# Shaping a Minibinder Against Ribosomal Protein uL10

Our target is the large ribosomal subunit protein uL10 from Candidatus Wolfebacteria.

Target sequence: MKSKKQKSKELTDTRGLFEKAKSLVFVNFSKTPVAKVAELKAGLRNEGGAYKVMKKRLYNILFKEKNLSVDMSQFDNQFAAIFSDKDISNPAGAAFRFAKSLEKDGSDFSLLGGADMETGVVYSAQDISRIGNLPSREILLAQLAGMLNTPMKLLAYTLSEIGKNKS

Starting binder: HDEDEDESERRRRRRRARELELLVEIHEGIQKLRERLEENGGEFDEETAEDIMELARLFFELQEVEASQ

A model of the two together, with the target as the first chain:
Amino acid sequence: MKSKKQKSKELTDTRGLFEKAKSLVFVNFSKTPVAKVAELKAGLRNEGGAYKVMKKRLYNILFKEKNLSVDMSQFDNQFAAIFSDKDISNPAGAAFRFAKSLEKDGSDFSLLGGADMETGVVYSAQDISRIGNLPSREILLAQLAGMLNTPMKLLAYTLSEIGKNKS
Amino acid sequence: HDEDEDESERRRRRRRARELELLVEIHEGIQKLRERLEENGGEFDEETAEDIMELARLFFELQEVEASQ
Repeated sequence: MKSKKQKSKELTDTRGLFEKAKSLVFVNFSKTPVAKVAELKAGLRNEGGAYKVMKKRLYNILFKEKNLSVDMSQFDNQFAAIFSDKDISNPAGAAFRFAKSLEKDGSDFSLLGGADMETGVVYSAQDISRIGNLPSREILLAQLAGMLNTPMKLLAYTLSEIGKNKS
Repeated sequence: HDEDEDESERRRRRRRARELELLVEIHEGIQKLRERLEENGGEFDEETAEDIMELARLFFELQEVEASQ
């Protein structure tokens, strides 16, 4: 129940976030406890980000100003944007980890998509979840190395057993 | 010149986009390989070896993209 003056100021303030942001992640916060959202907002502030709830129509104005093709018709009304001054992988990861932390709470919190403000690339919900689920490069390398050790041991054993049987 | 800076910035953004593509591809390839190994009881076969070699190639490409300026 905001006045016209309050809506105009909110749009102007949000436009400032839009101009500074390198990336955006869109989320559905349905059935998410207010205390948990407050934790997310605080964590985002510490990382140079912001969490903003605003009506879809106001976001449509901002997307048009930036020539971003974001289809807001697919989003529920309980929707927010995460603004980040970092690469898309950062806010995507933060949102993904937060969503995972809520699996036991009956929350419908989910990732709806994102945008890379530097390239203009718009990400689907699936794409942003895939990016948000990425472990570090070091973890990926350790996972691969672990699998290489196991298969190579089995291969060496199998070749050794074949050699014995042929004698 | 502003044009030179814009081109350098575009190259940086393209490299980062490629880096993310490689990371996603590697992660999903690892997940698929893990699932197959669970289904076949950890049995090593030629397809498994080929998938591991492809993942190693993707990591090599990632390292090259990360090292480029």

Every structure and binding outcome here comes from computation rather than measurement.

## Charged edges and the hydrophobic middle

We begin on the binder's first helix with R13K and E28Q. R13 rests against target E118 and T119 and hydrogen-bonds to the E118 backbone, while E28 forms a salt bridge with target R130. Predicted affinity is about the same, so the starting design remains the running best. Both new side chains keep their neighbors but give up those polar bonds, which suggests that neither bond is essential here.

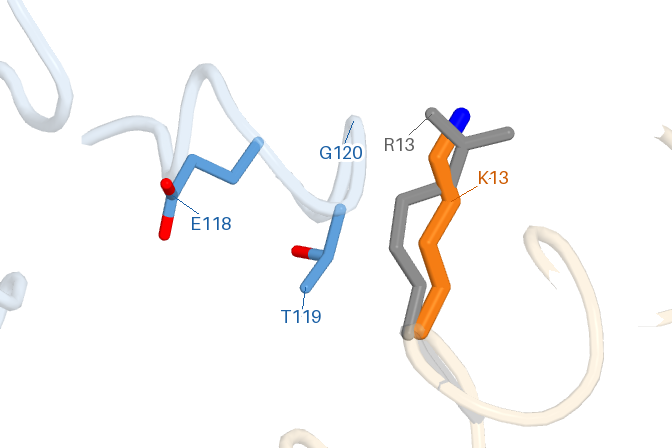
R13K near target E118, T119 and G120, with the old binder overlaid on the new pose; the old side chain is gray, the new one orange and the target's residues blue. These views use one predicted model apiece and draw its polar contacts as dashes; the discussion ignores those that don't recur across predictions.

Now consider four aromatic swaps: L23Y, V24W, I30W and, on the second helix, F59W. The old residues cover a largely hydrophobic target surface that includes I131, L134, L140, L144 and M147. This variant is predicted to diminish binding sharply. It yields no reliable pose, so we can only suspect that so much added bulk prevents a close fit.

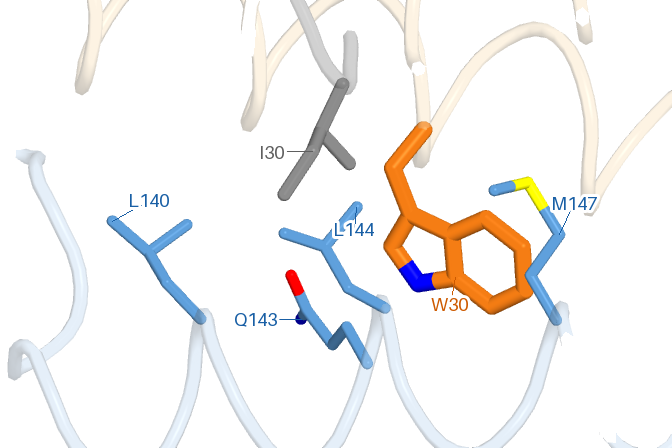
I30W among target L140, Q143, L144 and M147.

Next come R13N, H27G and I52A. Binder R13 meets target E118 and T119, H27 lies against target N133, L134, P135 and L140, and I52 touches target L148 and P151. The variant underperforms in silico, again with an uncertain pose. Glycine removes a ring and tends to destabilize helices, but we cannot separate its effect from the other two.

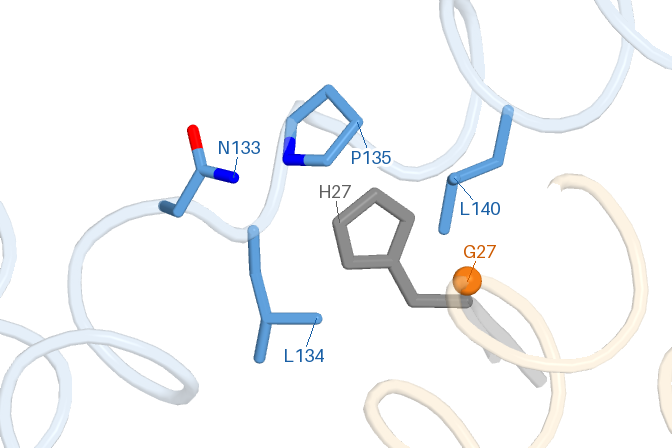
H27G beside target N133, L134, P135 and L140.

What about L23I, I30M, F44L and I52H? On the target, L23 touches L134; I30 touches L140, Q143 and M147; F44, from the binder's loop, touches P151 and L155; and I52 touches L148 and P151. Predicted binding hardly moves. I23 adds target L140, M30 adds L144, L44 settles on L154 and L155, and H52 trades L148 for a hydrogen bond to the M147 backbone. Gains and losses may cancel, and we keep none of these swaps.

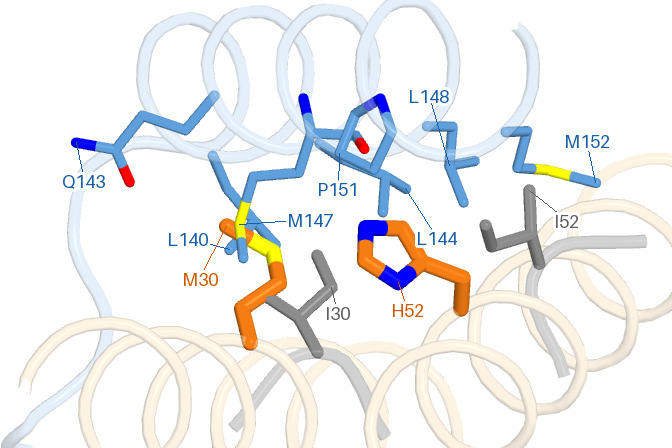
I30M and I52H along target L140, Q143, L144, M147, L148 and P151.

We return to the charged positions with R13K and E28D, where the old residues engage target E118 and T119, and target R130, respectively. The variant ties with the running best in silico. This time K13 retains the backbone hydrogen bond and D28 retains the salt bridge, as we might expect when charge is conserved. The starting design stays.

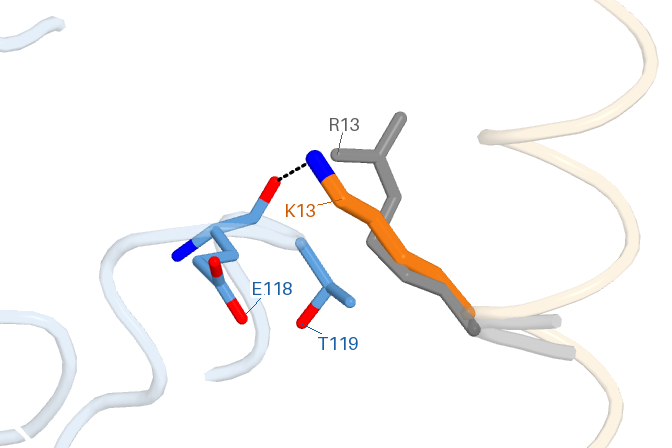
R13K next to target E118 and T119.

## Around target R137 and M147

Moving to the binder's loop and second helix, we have G42Y, L55F, F59I and Q63D. G42 grazes target L154, L55 meets target L144, F59 covers target L140, L141 and L144, and Q63 has no stable partner. Predicted affinity is essentially unchanged, and nothing carries forward. D63 pairs with target R137 and F55 holds L144, but I59 exchanges L144 for R137 and Y42 finds no lasting contact. The new salt bridge may just offset altered packing.

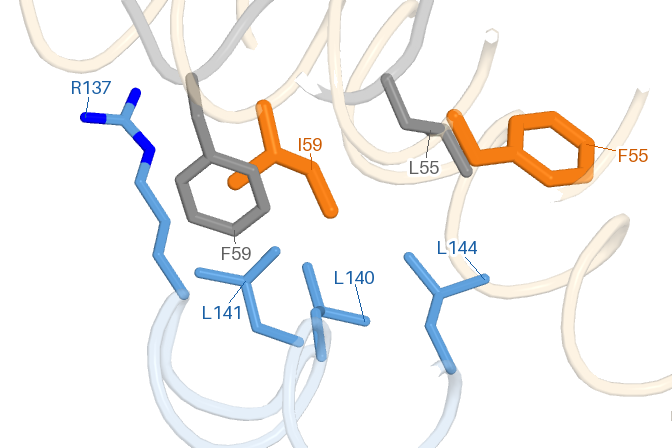
F59I and L55F facing target R137, L140, L141 and L144.

Here is a single swap, L33A, at a first-helix leucine that leans on target M147. It is predicted to boost binding, and this variant becomes the running best. A33 still touches M147, so the contacts do not explain the gain. Perhaps alanine, a good helix former, lets the surfaces settle together more easily.

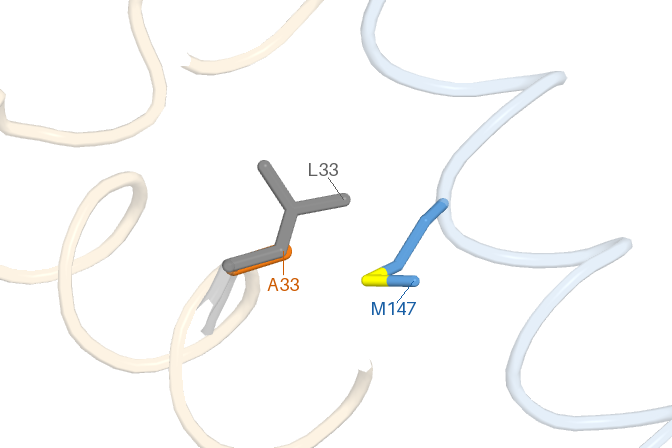
L33A opposite target M147.

On that background we try A33N, E43M, L62V and E66G. A33 contacts target M147, E43 and L62 brush target L154 and R137 respectively, and E66 forms a salt bridge with R137. Computed binding stays level, so the running best stands. N33 and G66 nearly lose their partners and V62 remains marginal, but M43 packs against target L154. Binder E19 takes over the bridge to R137, which may cushion the loss of E66.

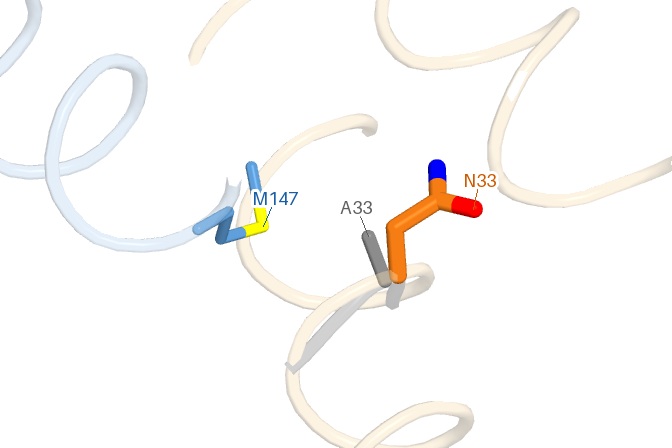
A33N opposite target M147.

## The leucine patch and the flanking charges

Now take L23Y with F59A. L23 sits on target L134, and F59 spans target L140, L141 and L144. Predicted affinity is lower, and we drop both swaps. Y23 adds contact with target L140 and hydrogen-bonds to the backbone of P135, S136 and R137. But A59 scarcely reaches the target's leucines, and binder L55 loses L144 too. The likeliest reading is that the missing ring costs more than tyrosine supplies.

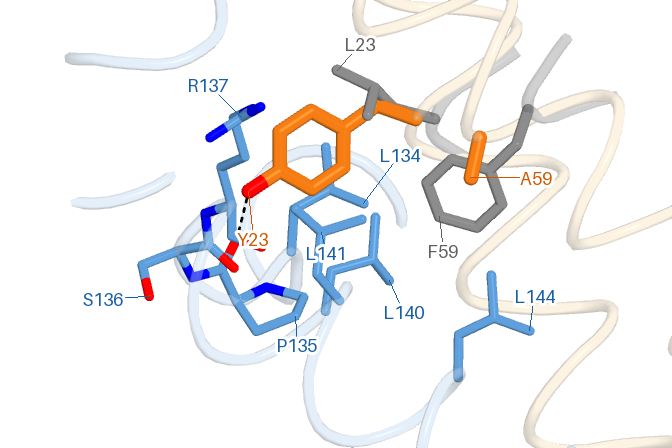
L23Y and F59A with target L134, P135, S136, R137, L140, L141 and L144.

Our next variant combines R16K, L23F, I30D and E66T. On the target, R16 bonds with D87 and S89, L23 touches L134, I30 touches L140, Q143 and M147, and E66 pairs with R137. The combination is predicted to diminish binding. The pose shifts: K16 bridges target D87, D116 and E118, and F23 adds R137 and L140, while D30 and T66 make only faint contact. A charge at position 30, facing a greasy surface, is a plausible culprit, though it is not tested alone.

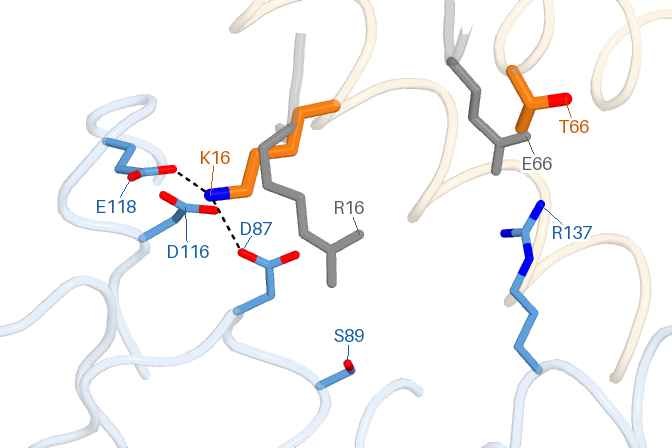
R16K and E66T with target D87, S89, D116, E118 and R137.

Consider V24L, H27Y and F59I. V24 nestles against target R130, I131 and L134, H27 against target N133 through P135 and L140, and F59 against target L140, L141 and L144. In silico, this underperforms the running best. L24 and Y27 keep the same partners, but the binder moves and I59 retains only L141. Isoleucine at 59 was tolerated earlier, so the trouble may lie in combining it with larger side chains on the first helix.

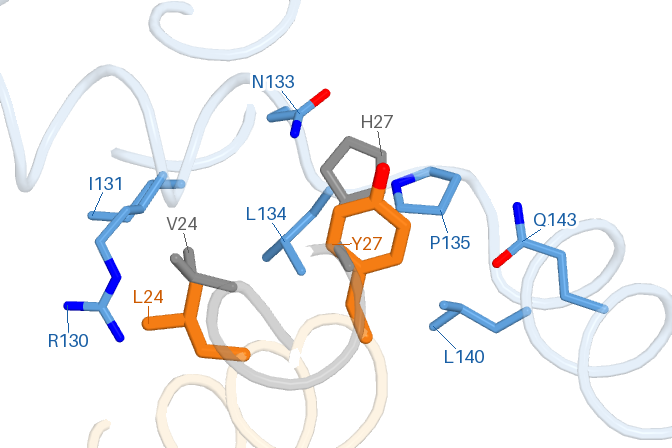
H27Y and V24L near target R130, I131, N133, L134, P135 and L140.

Now we rearrange charges with R16K, E28R, I52K and E66N. R16, E28 and E66 form salt bridges with target D87, R130 and R137 respectively, and I52 lies against target M147 and L148. Predicted affinity is higher, and all four swaps enter the running best. In a shifted pose, K16 bridges target D87 and E118, and K52 hydrogen-bonds to target T150. Binder E19 pairs with target R137 as N66 all but lets go, and binder L20 and L23 gain target I131 and L140. This reseating may outweigh placing R28 beside the positive target R130, but no single swap can take the credit.

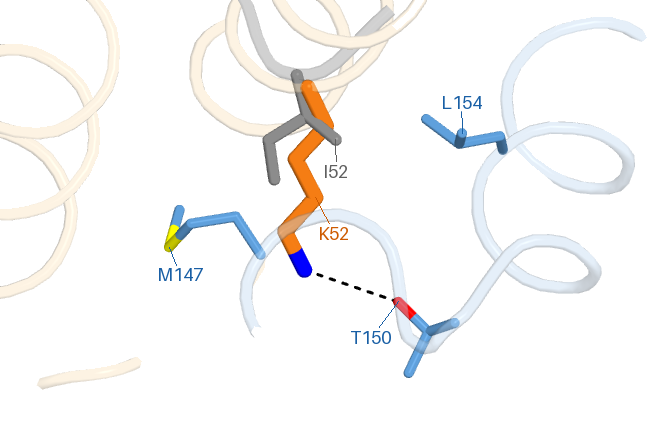
I52K near target M147, T150 and L154, with the old binder overlaid on the new pose.

## The binder's loop and the face of its first helix

In this pose, the loop residue F44 has no consistent target partner. What does F44Y do? It leaves predicted binding much as it was and is not kept. Y44 does reach target T150, but such a peripheral contact apparently adds little.

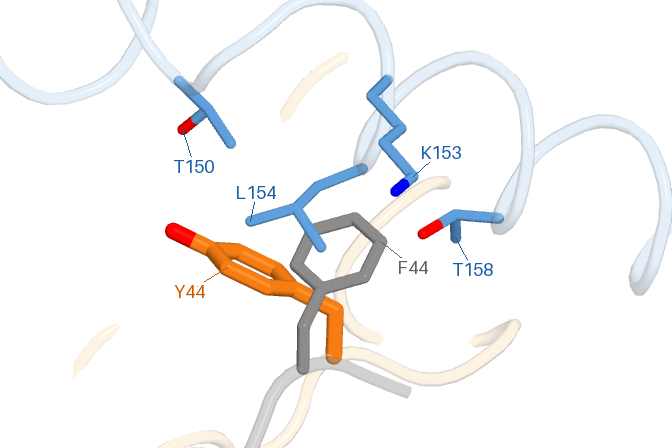
F44Y near target T150, K153, L154 and T158.

Next we pair H27W with R28E. H27 covers target N133, L134, P135 and L140, and R28 sits against the like-charged target R130. This variant outperforms the running best in silico and replaces it. W27 hydrogen-bonds to the target's N133 backbone and spreads across L134, P135, L140 and Q143, while E28 restores the salt bridge to R130. Broader packing and relief of repulsion could both contribute.

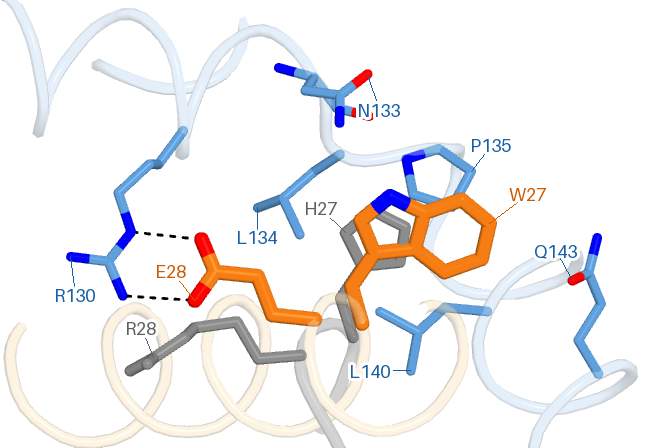
H27W and R28E with target R130, N133, L134, P135, L140 and Q143.

We stay at this site for W27F and E28A, adding L62Q on the second helix. W27 and E28 hold the contacts we just saw, and L62 only skims target R137 and L141. Predicted affinity is far lower, so we set the variant aside. F27 lacks the hydrogen bond and the reach to target Q143, A28 loses R130, and Q62 stays marginal. Binder R34 also loses its hydrogen bond to target Q143. Since the bridge at 28 was dispensable earlier, the cost may come from losing tryptophan, or from loosening several neighboring contacts at once.

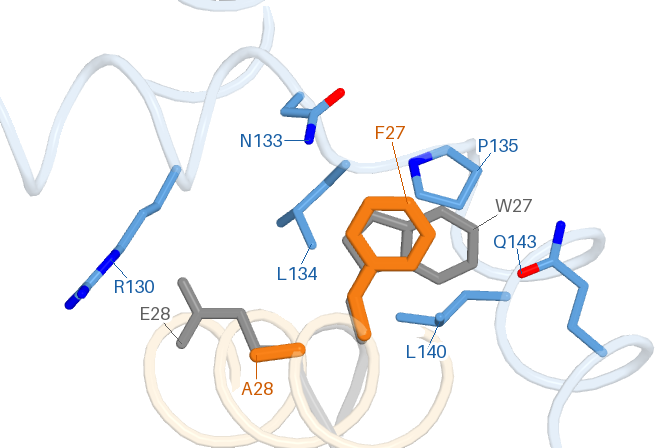
W27F and E28A with target R130, N133, L134, P135, L140 and Q143.

Now look at L20Q, L23Y and F44P. L20 touches target I131, L23 touches target L134 and L140, and F44 remains unengaged. Together they are predicted to boost binding, giving us a new running best. Q20 keeps target I131, adds I88 and hydrogen-bonds to R137, while Y23 lies against R137 and L140. Binder E19 gives up its bridge to R137, so these contacts may suit that arginine better. P44 has no steady partner, though it could stiffen the loop.

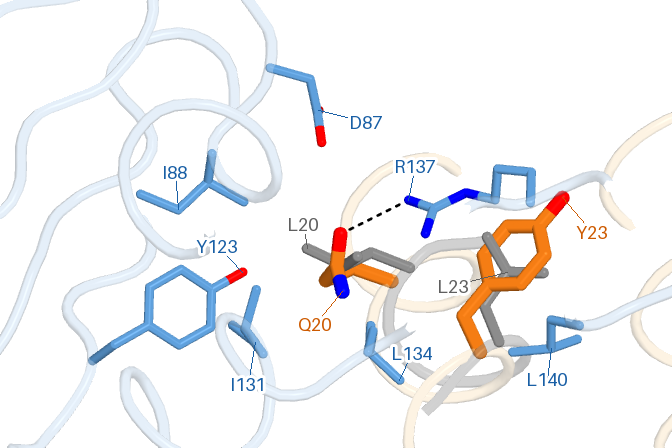
L20Q and L23Y among target I88, Y123, I131, L134, R137 and L140.

## The whole interface

That variant is our overall best, with a confidently modelled interface and a predicted affinity far higher than the starting design's. It carries R16K, L20Q, L23Y, H27W, L33A, F44P, I52K and E66N.

Final binder: HDEDEDESERRRRRRKAREQELYVEIWEGIQKARERLEENGGEPDEETAEDKMELARLFFELQEVNASQ

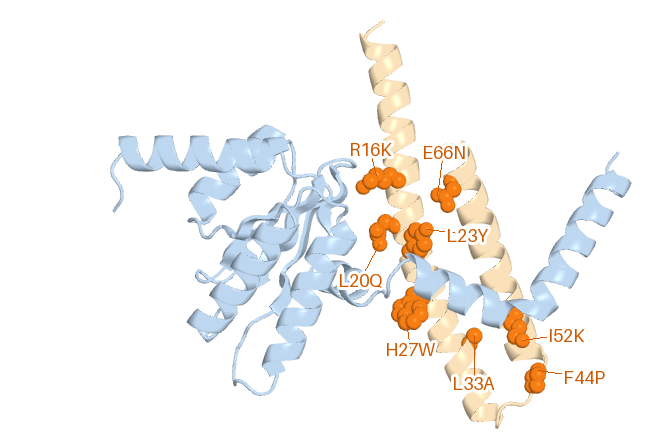
The final complex, with the target pale blue, the binder pale orange and side chains that differ from the start as orange spheres.

So what does this target want? The predictions favor an interface carried mainly by the binder's first helix. At one end, positive residues at 13 and 16 face the target's acidic D87, D116 and E118. In the middle, glutamine at 20 and tyrosine at 23 engage target R137, valine at 24 fits against I131 and L134, and tryptophan at 27 covers L134, P135, L140 and Q143. Glutamate at 28 complements target R130, and arginine at 34 bonds to Q143. Hydrophobic side chains at 26, 30, 55 and 59 gather around target L144, and alanine is favored over leucine at 33. Binder positions 44 and 66 appear forgiving.

The warnings come from combined swaps, so they are less certain. The predictions lean against crowding the interface with several tryptophans at once, putting an acid at 30, stripping 27 or 59 down to a tiny side chain, and giving up W27 and E28 together.